# Design review of a minibinder against superoxide dismutase [Cu-Zn]

The target was superoxide dismutase [Cu-Zn].

Target sequence: MNPILRISIATAVLALAACGGQTTRPTPPPKPVGPKPVSTAQAGQVILASASGSLVSGKLALRPMGDGVHFTGEIGGLTPNSSHAIHVHEKGDCSAADASSAGGHFNPVGQPHGQVDHGPHHAGDMNNIVADAEGVAKVDVHASGVTLGGGAMNDVSGRAVIVHASADDYRSQPAGNAGARLACGVIKVLR

Starting binder sequence: MEIKLGKAFKFSPDGKLKGKFSAFIPKDDDDDEEKIEKRIEKKKRLLKKEGNKFKKKLGFKRLKVKAKIDKDDPDFVRVDFYIELEN

Backbone model:
């Protein structure tokens, strides 16, 4: 006798026990349970030092915003009136002269390169910055699906920010065809 | 690295080309004034090198580079380079 006859008792039983029995039907895997990682910091900073013999450097402030981290500040020493890629890189190591020590884009879940908030993209992918006629970019960009502090796999604290020589085309793999690394800095939690 | 400075310049009534180019110099905890000045001078030399290429391309006789230094930020020095091409 199939215990399904007990289903007539309650609607909740239909949801859980309605189809119970000795069967070969696969049970659904348990849904992951646990809190969504959240930022433990309220503010961060990155000081961008020149790489690859460039004049490029700057300072950015980081703040948690929505489900990501927002970057604001100024970067100078850029080619006037040019667009440049900017990304979070996986390793907080700017010691190589060309910033190669920082590794690739921060990509903890293995997505292809793309544009933030427009389909698949690296966690470290952000929109291009634009330099004015003085070679200064006023930065106002966002990384989605990341946290600031707390040590979760999507935490950007202690990772690197890199400014590139060329604009991100938002689709070329693995890095948007962004060119040489012109500046690098490690993300520091302030509070 | 080559910086394309062309759009940074504006003609002035005296026949010179004038421009402003801004760079930042991060401070380290163990930096003293001499180390900061050396980093400023390195950026000035790089800018002069690029400016001299542009001077030759346009046929000007003289490149002038003046720096205005702002040390107020605890984490970096802002340097505004005022660049001028003249005959």
């Amino acid at each position: 006798m199939n215990p399904i006859l007990r289903i007539s008792i309650a609607t909740a039983v239909l949801a859980l026990a309605a189809c119970g029995g000795q069967t070969t039907r696969p049970t659904p895997p348990p849904k992951p349970v646990g809190p969504k990682p959240v930022s433990t910091a309220q503010a961060g900073q990155v000081i961008l030092a020149s790489a690859s013999g460039s004049l490029v450097s700057g300072k950015l402030a980081l703040r948690p915003m929505g489900d990501g981290v927002h970057f604001t500040g100024e970067i100078g020493g850029l080619t006037p009136n040019s667009s440049h890629a900017i990304h979070v890189h996986e390793k907080g190591d700017c010691s190589a002269a060309d910033a190669s020590s920082a590794g690739g884009h921060f990509n903890p879940v293995g997505q292809p390169h793309g544009q933030v908030d427009h389909g698949p993209h690296h966690a470290g992918d952000m929109n291009n910055i634009v330099a004015d006629a003085e070679g200064v970019a006023k930065v106002d960009v966002h990384a989605s699906g990341v946290t600031l502090g707390g040590g979760a796999m999507n935490d950007v604290s202690g990772r690197a920010v890199i400014v590139h020589a060329s604009a991100d085309d938002y689709r070329s793999q693995p890095a948007g065809n962004a060119g040489a690394r012109l500046a690098c800095g490690v993300i520091k939690v302030l509070r | 690295m080559e910086i394309k400075l062309g759009k940074a310049f504006k003609f002035s009534p005296d026949g010179k080309l004038k421009g402003k180019f801004s760079a930042f110099i991060p401070k380290d905890d163990d930096d003293d004034e001499e180390k900061i000045e050396k980093r400023i001078e390195k950026k000035k030399r790089l800018l002069k090198k690029e400016g001299n290429k542009f001077k030759k391309k346009l046929g000007f006789k003289r490149l002038k580079v003046k720096a205005k230094i702002d040390k107020d930020d605890p984490d970096f020095v802002r340097v505004d380079f005022y660049i001028e091409l003249e005959n």

All structures and binding outcomes were computed from models of the complex, and none was measured.

## 1. L46F+L47A

Our model suggested that L46F+L47A hindered recognition of the target relative to the starting design, which remained the reference. In the binder's first helix, Leu46 had packed against target Leu55, while Leu47 had only grazed it. The mutant could not be placed reliably on the target. Enlarging one leucine and truncating its neighbour may have disturbed the helix's packing, but neither mutation could be blamed individually.

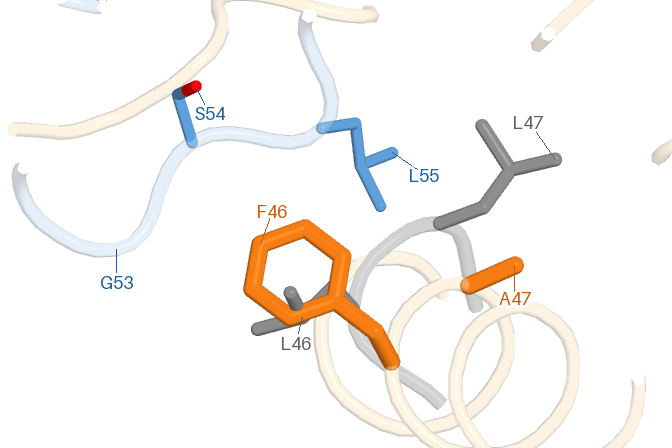
L46F+L47A beside target Gly53, Ser54 and Leu55, with old side chains in gray, new ones in orange and target residues in blue. Here and below, any dashes link polar atoms that lie close in one sampled model; the text follows the consensus of the predictions, so the two can differ.

## 2. S22V+K27I

With S22V+K27I, interaction with the target was predicted to be favoured, and this mutant became the reference. Ser22, in the binder's second strand, had formed backbone-to-backbone hydrogen bonds with target Gly77 and Glu134. Val22 kept them and added packing against target Val136. Valine is β-branched and suits strands, so it plausibly supported the pairing while supplying a nonpolar contact. Binder loop position 27 had no persistent contact as lysine or isoleucine, although its contribution could not be separated out.

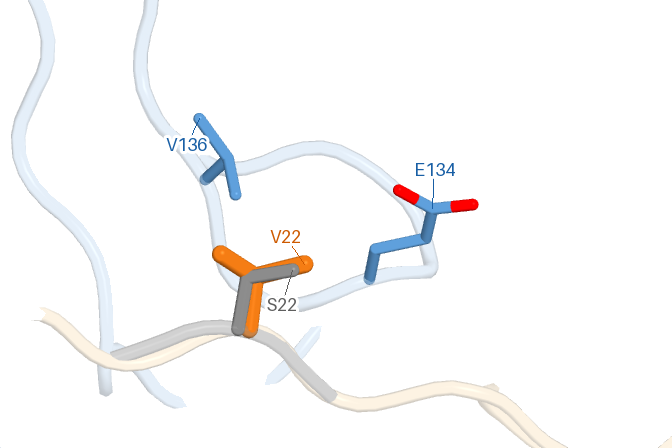
S22V with target Glu134 and Val136.

## 3. A8F

A8F was expected to leave the binder less able to bind the target, and it was dropped. Binder loop residue 8 lay against target Pro80 as either alanine or phenylalanine, so the ring found no new partner. Elsewhere, binder Phe24 and Pro26 lost their packing against target Ser57, and binder Asp75 lost its hydrogen bond to target Gln45. Accommodating the extra bulk may have eased the other end of the interface away.

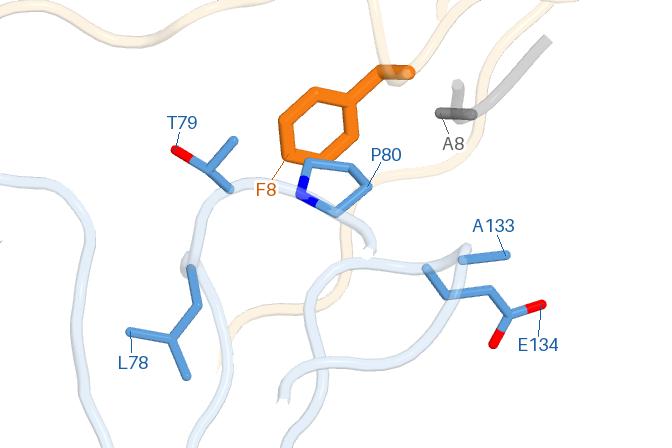
A8F with target Leu78, Thr79, Pro80, Ala133 and Glu134.

## 4. L46P+D75L

For L46P+D75L, the predicted binding outlook was likely negative, so the reference stood. Binder Asp75, in a loop, had hydrogen-bonded to target Gln45, packed against Ile47 and Lys59, and formed a salt bridge with that lysine. Leu75 only brushed these residues. Binder Pro46 still met target Leu55, but binder Pro26 lost contact with target Ser57. Either the missing carboxylate or proline's tendency to disrupt a helix could have been responsible.

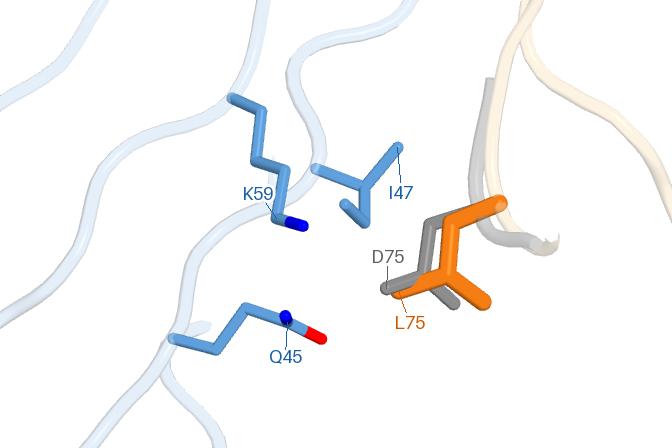
D75L with target Gln45, Ile47 and Lys59.

## 5. K4N+K20R

Judged against the reference, the K4N+K20R mutant's modelled hold on the target was neither appreciably firmer nor looser, and it was not adopted. In the binder's second strand, Arg20 preserved the salt bridge that Lys20 had made with target Glu134, though not the accompanying packing. Binder loop residue 4 remained at the fringe of target Thr79 and Pro80. Keeping the positive charge at position 20 may have been sufficient.

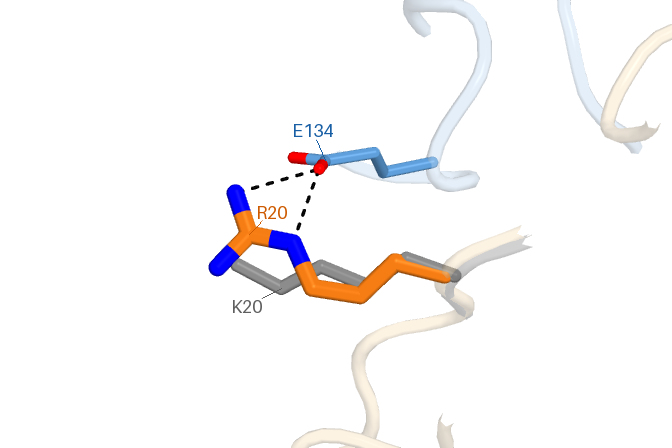
K20R with target Glu134.

## 6. K20L+L46D

The prediction was that K20L+L46D might render the binder less potent at binding than the reference, and both mutations were discarded. Binder Leu20 still touched target Glu134 but could not form a salt bridge. Binder Asp46 stayed against target Leu55, placing a charge beside a nonpolar side chain, and aspartate is also a poor helix former. Packing was lost between binder Phe24 and target Ser57, and between binder Asp75 and target Ile47. Either mutation could have carried the cost.

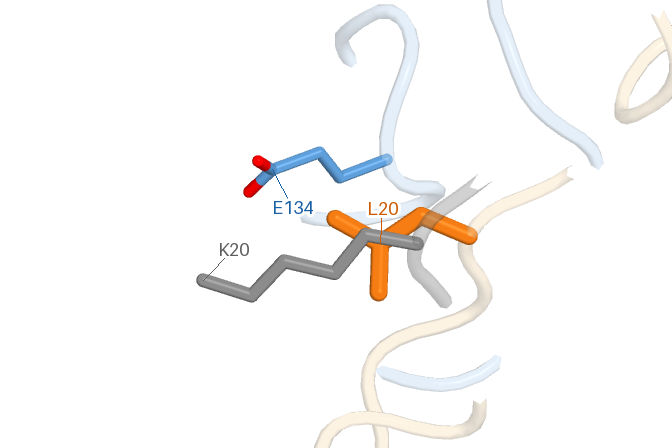
K20L with target Glu134.

## 7. K4Y+F21M

Our model suggested that K4Y+F21M impaired recognition of the target, leaving the reference unchanged. Phe21, in the binder's second strand, had spanned target Leu55, Gly77, Leu78 and Pro80, whereas Met21 packed only against Gly77. Binder Tyr4 gained packing against target Thr79, and binder Lys43 gained a hydrogen bond to the backbone of target Ser54. Flexible methionine may have fitted this patch poorly, though its effect was not isolated.

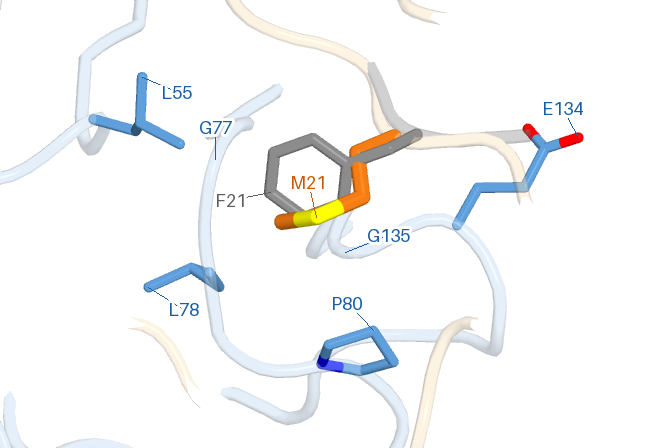
F21M with target Leu55, Gly77, Leu78 and Pro80.

## 8. A23I

With A23I, interaction with the target was predicted to be favoured, and the mutation joined S22V+K27I in the reference. Ala23, in the binder's second strand, had skimmed target Leu55, Gly76 and Gly77, and Ile23 likewise only skimmed Leu55 and Gly77. Direct contacts therefore explained little. Binder Lys43 gained a hydrogen bond to the backbone of target Ser54, and isoleucine may have acted indirectly by steadying the strand.

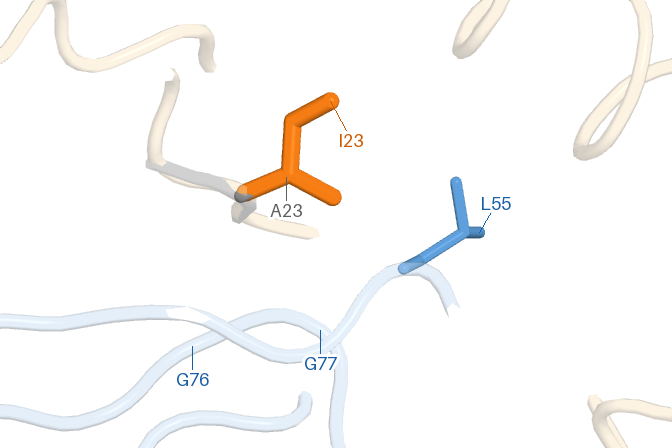
A23I with target Leu55, Gly76 and Gly77.

## 9. F21P

F21P was expected to leave the binder far less able to bind the target, and it was rejected. Binder Phe21 had covered target Leu55, Gly77, Leu78, Pro80 and Gly135, but Pro21 scarcely reached Leu55. The binder shifted, losing packing from its Met1, Ile3 and Ala8, while its Phe9 met target Pro80 and its Arg78 formed a salt bridge with target Glu134. Proline lacks an amide hydrogen and restricts the backbone, so it probably distorted the pairing strand as well as removing the aromatic contact.

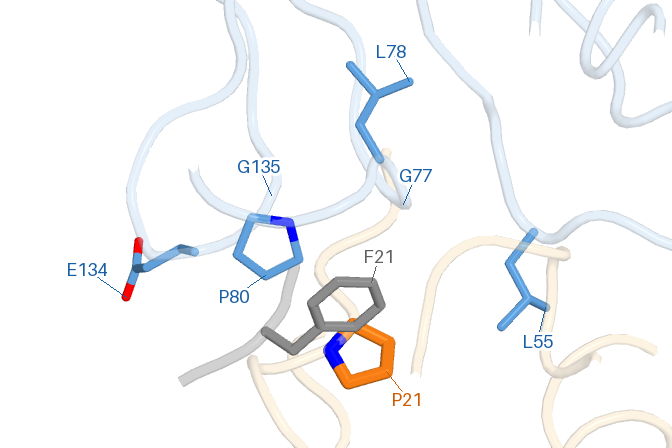
F21P with target Leu55, Gly77, Leu78, Pro80 and Gly135.

## 10. K20Y+F21H

For K20Y+F21H, the predicted binding outlook was strongly negative, and the reference was retained. No dependable binding arrangement emerged, so new contacts could not be assigned. Tyrosine removed the charge with which binder Lys20 had paired with target Glu134. Histidine put a smaller, more polar ring where binder Phe21 had covered the largely nonpolar patch around target Leu55 and Pro80. Both changes plausibly contributed.

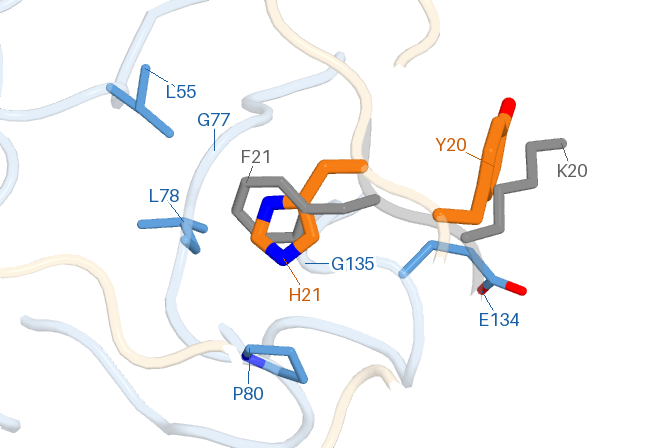
K20Y+F21H with target Leu55, Gly77, Leu78, Pro80, Glu134 and Gly135.

## 11. D75L

Judged against the reference, the D75L mutant's computed hold on the target was about as firm, and it was not carried forward. Binder Leu75 kept packing against target Lys59 but gave up the salt bridge, the hydrogen bond to target Gln45 and the contact with target Ile47. These interactions appeared dispensable, perhaps because water competes for polar groups on loops. This pointed to L46P as the likelier liability in mutant 4, although the reference had since changed.

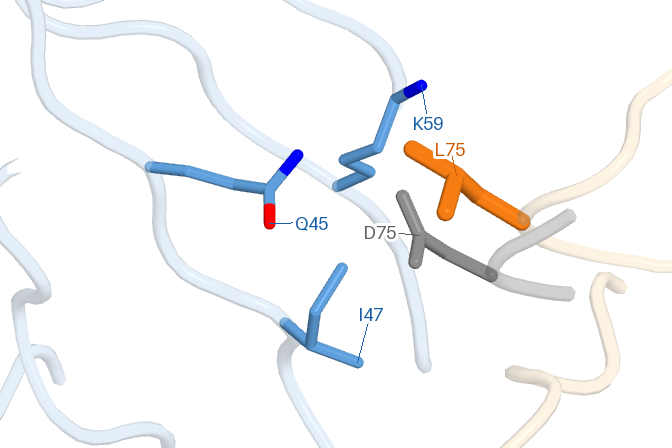
D75L with target Gln45, Ile47 and Lys59.

## 12. F24I

The prediction was that F24I might render the binder more potent at binding, and this mutant became the reference. In the binder's second strand, Ile24 kept the backbone hydrogen bond to target Ser57 and the packing against Gly58, Ile75 and Gly76, but no longer packed against Ser57 or Glu74.

Contacts also moved elsewhere. Binder Lys7 replaced Ala8 against target Pro80, binder Val22 gained packing against target Glu134, binder Pro26 exchanged target Ser57 for Gly58, and binder Phe21 left target Gly135. A compact, β-branched side chain may have let the strand settle better over the target's glycines.

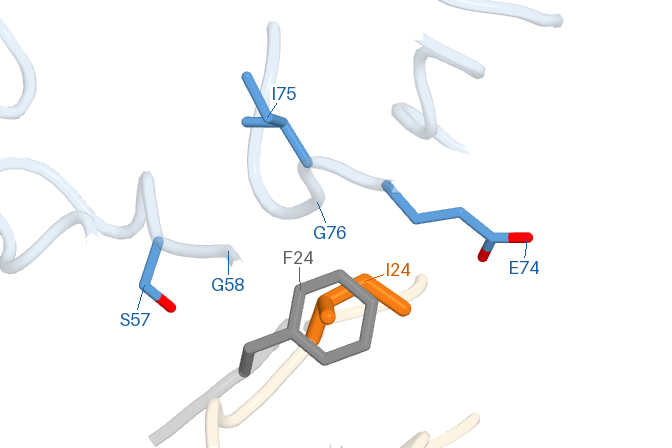
F24I with target Ser57, Gly58, Glu74, Ile75 and Gly76.

## 13. D73E

Our model suggested that D73E did not appreciably affect recognition of the target, and it was not kept. Binder Asp73 had formed a salt bridge with target Lys59 in the starting design, but this loop residue had no lasting contact in the current reference. Glutamate offered the same charge with a longer reach and still found no partner.

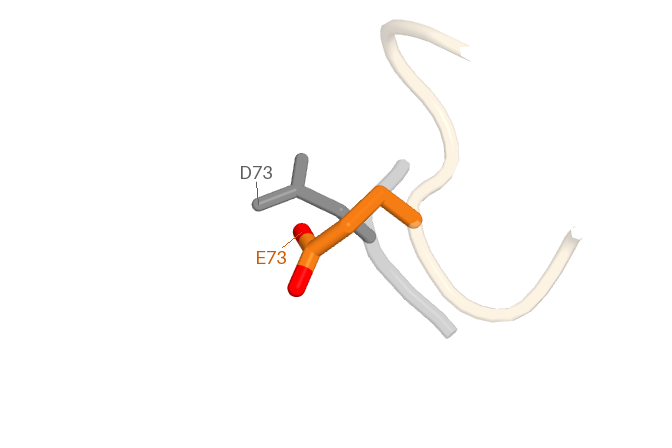
D73E, with no target residue near enough to be drawn.

## 14. P26R

With P26R, interaction with the target was predicted to be strongly disfavoured, so proline stayed. At the end of the binder's second strand, Pro26 had rested against target Ile47, Gly58 and Lys59, whereas Arg26 met Ile47 and Ala49. The adjoining binder loop lost both the backbone hydrogen bond from Ile27 to target Lys59 and the salt bridge from Asp29 to target Lys188. New packing by binder Met1, Ala8 and Phe21 did not compensate. Proline's compact, rigid ring had probably helped to position that loop.

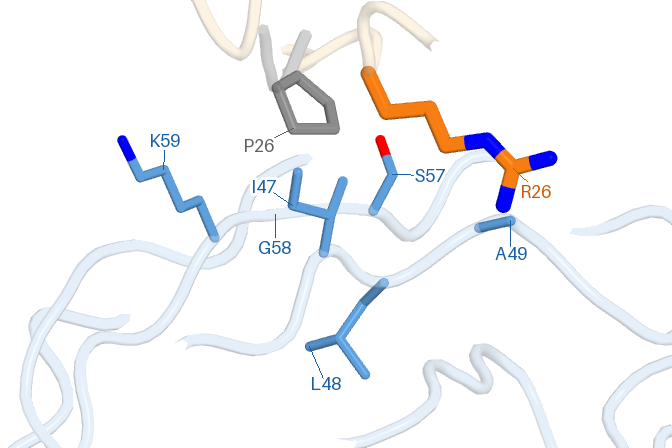
P26R with target Ile47, Ala49, Gly58 and Lys59.

## 15. P26F

P26F was expected to leave the binder far less able to bind the target, and it too was rejected. Binder Phe26 retained only target Ile47 as a partner. Binder Ile27 again lost its backbone hydrogen bond to target Lys59, and binder Ile24 came away from target Gly58. Since a nonpolar replacement also fared badly, arginine's charge was unlikely to be the whole explanation for mutant 14. Excess bulk or lost backbone restraint fitted both results.

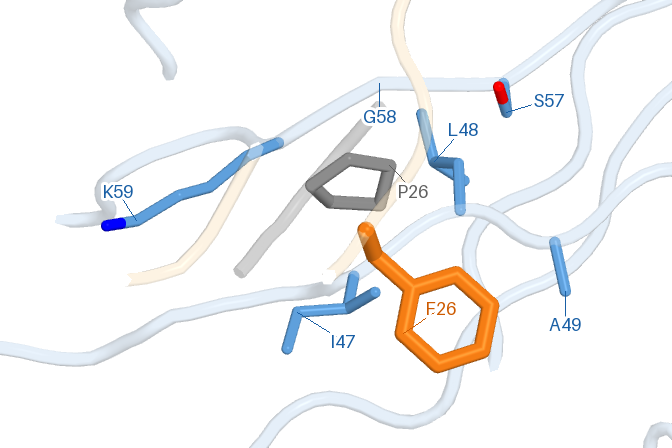
P26F with target Ile47, Ala49, Gly58 and Lys59.

## 16. F21L

For F21L, the predicted binding outlook was likely neutral, and the reference kept phenylalanine. Binder Leu21 packed only against target Pro80, giving up Leu55, Gly77 and Leu78, so the contacts did not explain the tolerance. An aromatic ring was apparently unnecessary in this background, and reduced packing alone became a doubtful explanation for mutant 7. Leucine may have sufficed because it is nonpolar, less flexible than methionine and, unlike proline, compatible with a regular strand.

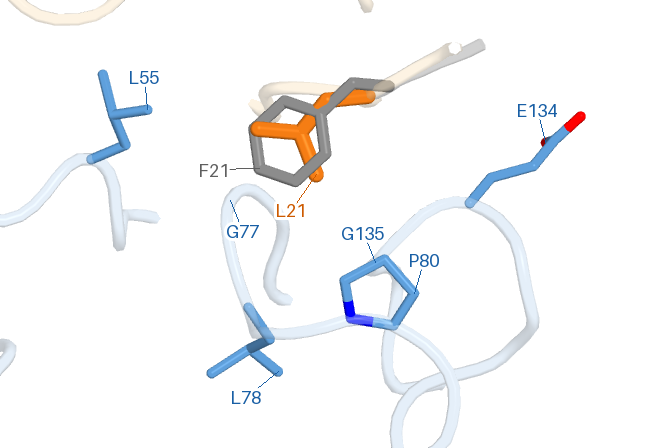
F21L with target Leu55, Gly77, Leu78 and Pro80.

## 17. G19K+F76I

Judged against the reference, the G19K+F76I mutant's predicted hold on the target was essentially unchanged, and neither mutation was adopted. In the binder's second strand, Gly19 had made no stable contact, and Lys19 only grazed target Pro80 and Ala133. In its fourth strand, Phe76 had brushed target Glu74, and Ile76 brushed Lys59 as well. Binder Lys7 lost its packing against target Pro80 without evident net cost. Both mutated positions appeared peripheral.

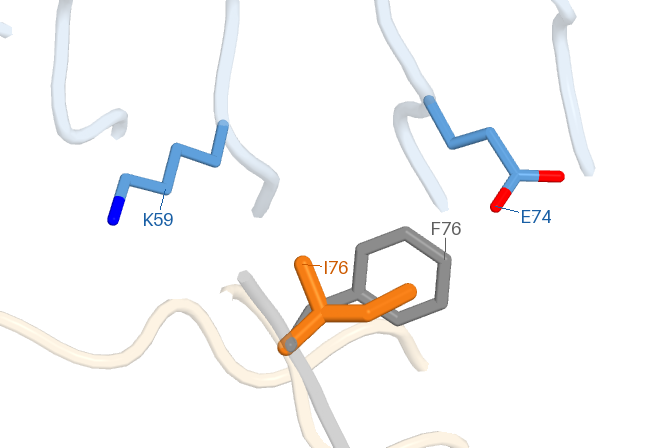
F76I with target Lys59 and Glu74.

## The resulting design and what the target wants

The best design carried S22V+A23I+F24I+K27I and was predicted to bind far better than the starting design, with a confidently modelled interface.

Final binder sequence: MEIKLGKAFKFSPDGKLKGKFVIIIPIDDDDDEEKIEKRIEKKKRLLKKEGNKFKKKLGFKRLKVKAKIDKDDPDFVRVDFYIELEN

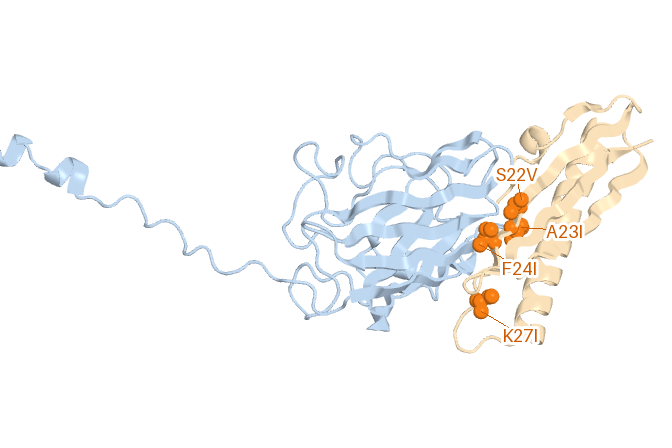
The whole final complex, with the target in pale blue, the binder in pale orange and the side chains that differ from the start as orange spheres.

Above all, the predictions favoured a binder strand whose backbone hydrogen-bonded to target Gly77, Glu134 and Ser57, with nonpolar, β-branched side chains at positions 22 to 24. In the final model, binder Val22 lay against target Val136, binder Ile23 against target Leu55, and binder Ile24 against target Gly58, Ile75 and Gly76. A23I and F24I each helped alone, whereas S22V was tested only with K27I.

Flanking that stretch, the predictions favoured proline at binder position 26, phenylalanine or leucine at 21, and probably a positive charge at 20 facing target Glu134. Binder Ile3, Leu46 and Leu47 gave target Leu55 nonpolar surroundings, while binder Lys43, which was never varied, hydrogen-bonded to target Ser50 and the Leu55 backbone. Binder positions 19, 73, 75 and 76 appeared tolerant of the replacements tried.

The predictions argued most clearly against proline at binder position 21, large residues at 26 and phenylalanine at 8. Less certainly, because the evidence came from paired mutations, they also disfavoured histidine or methionine at 21, an uncharged residue at 20, and replacement of the helix leucines at 46 and 47.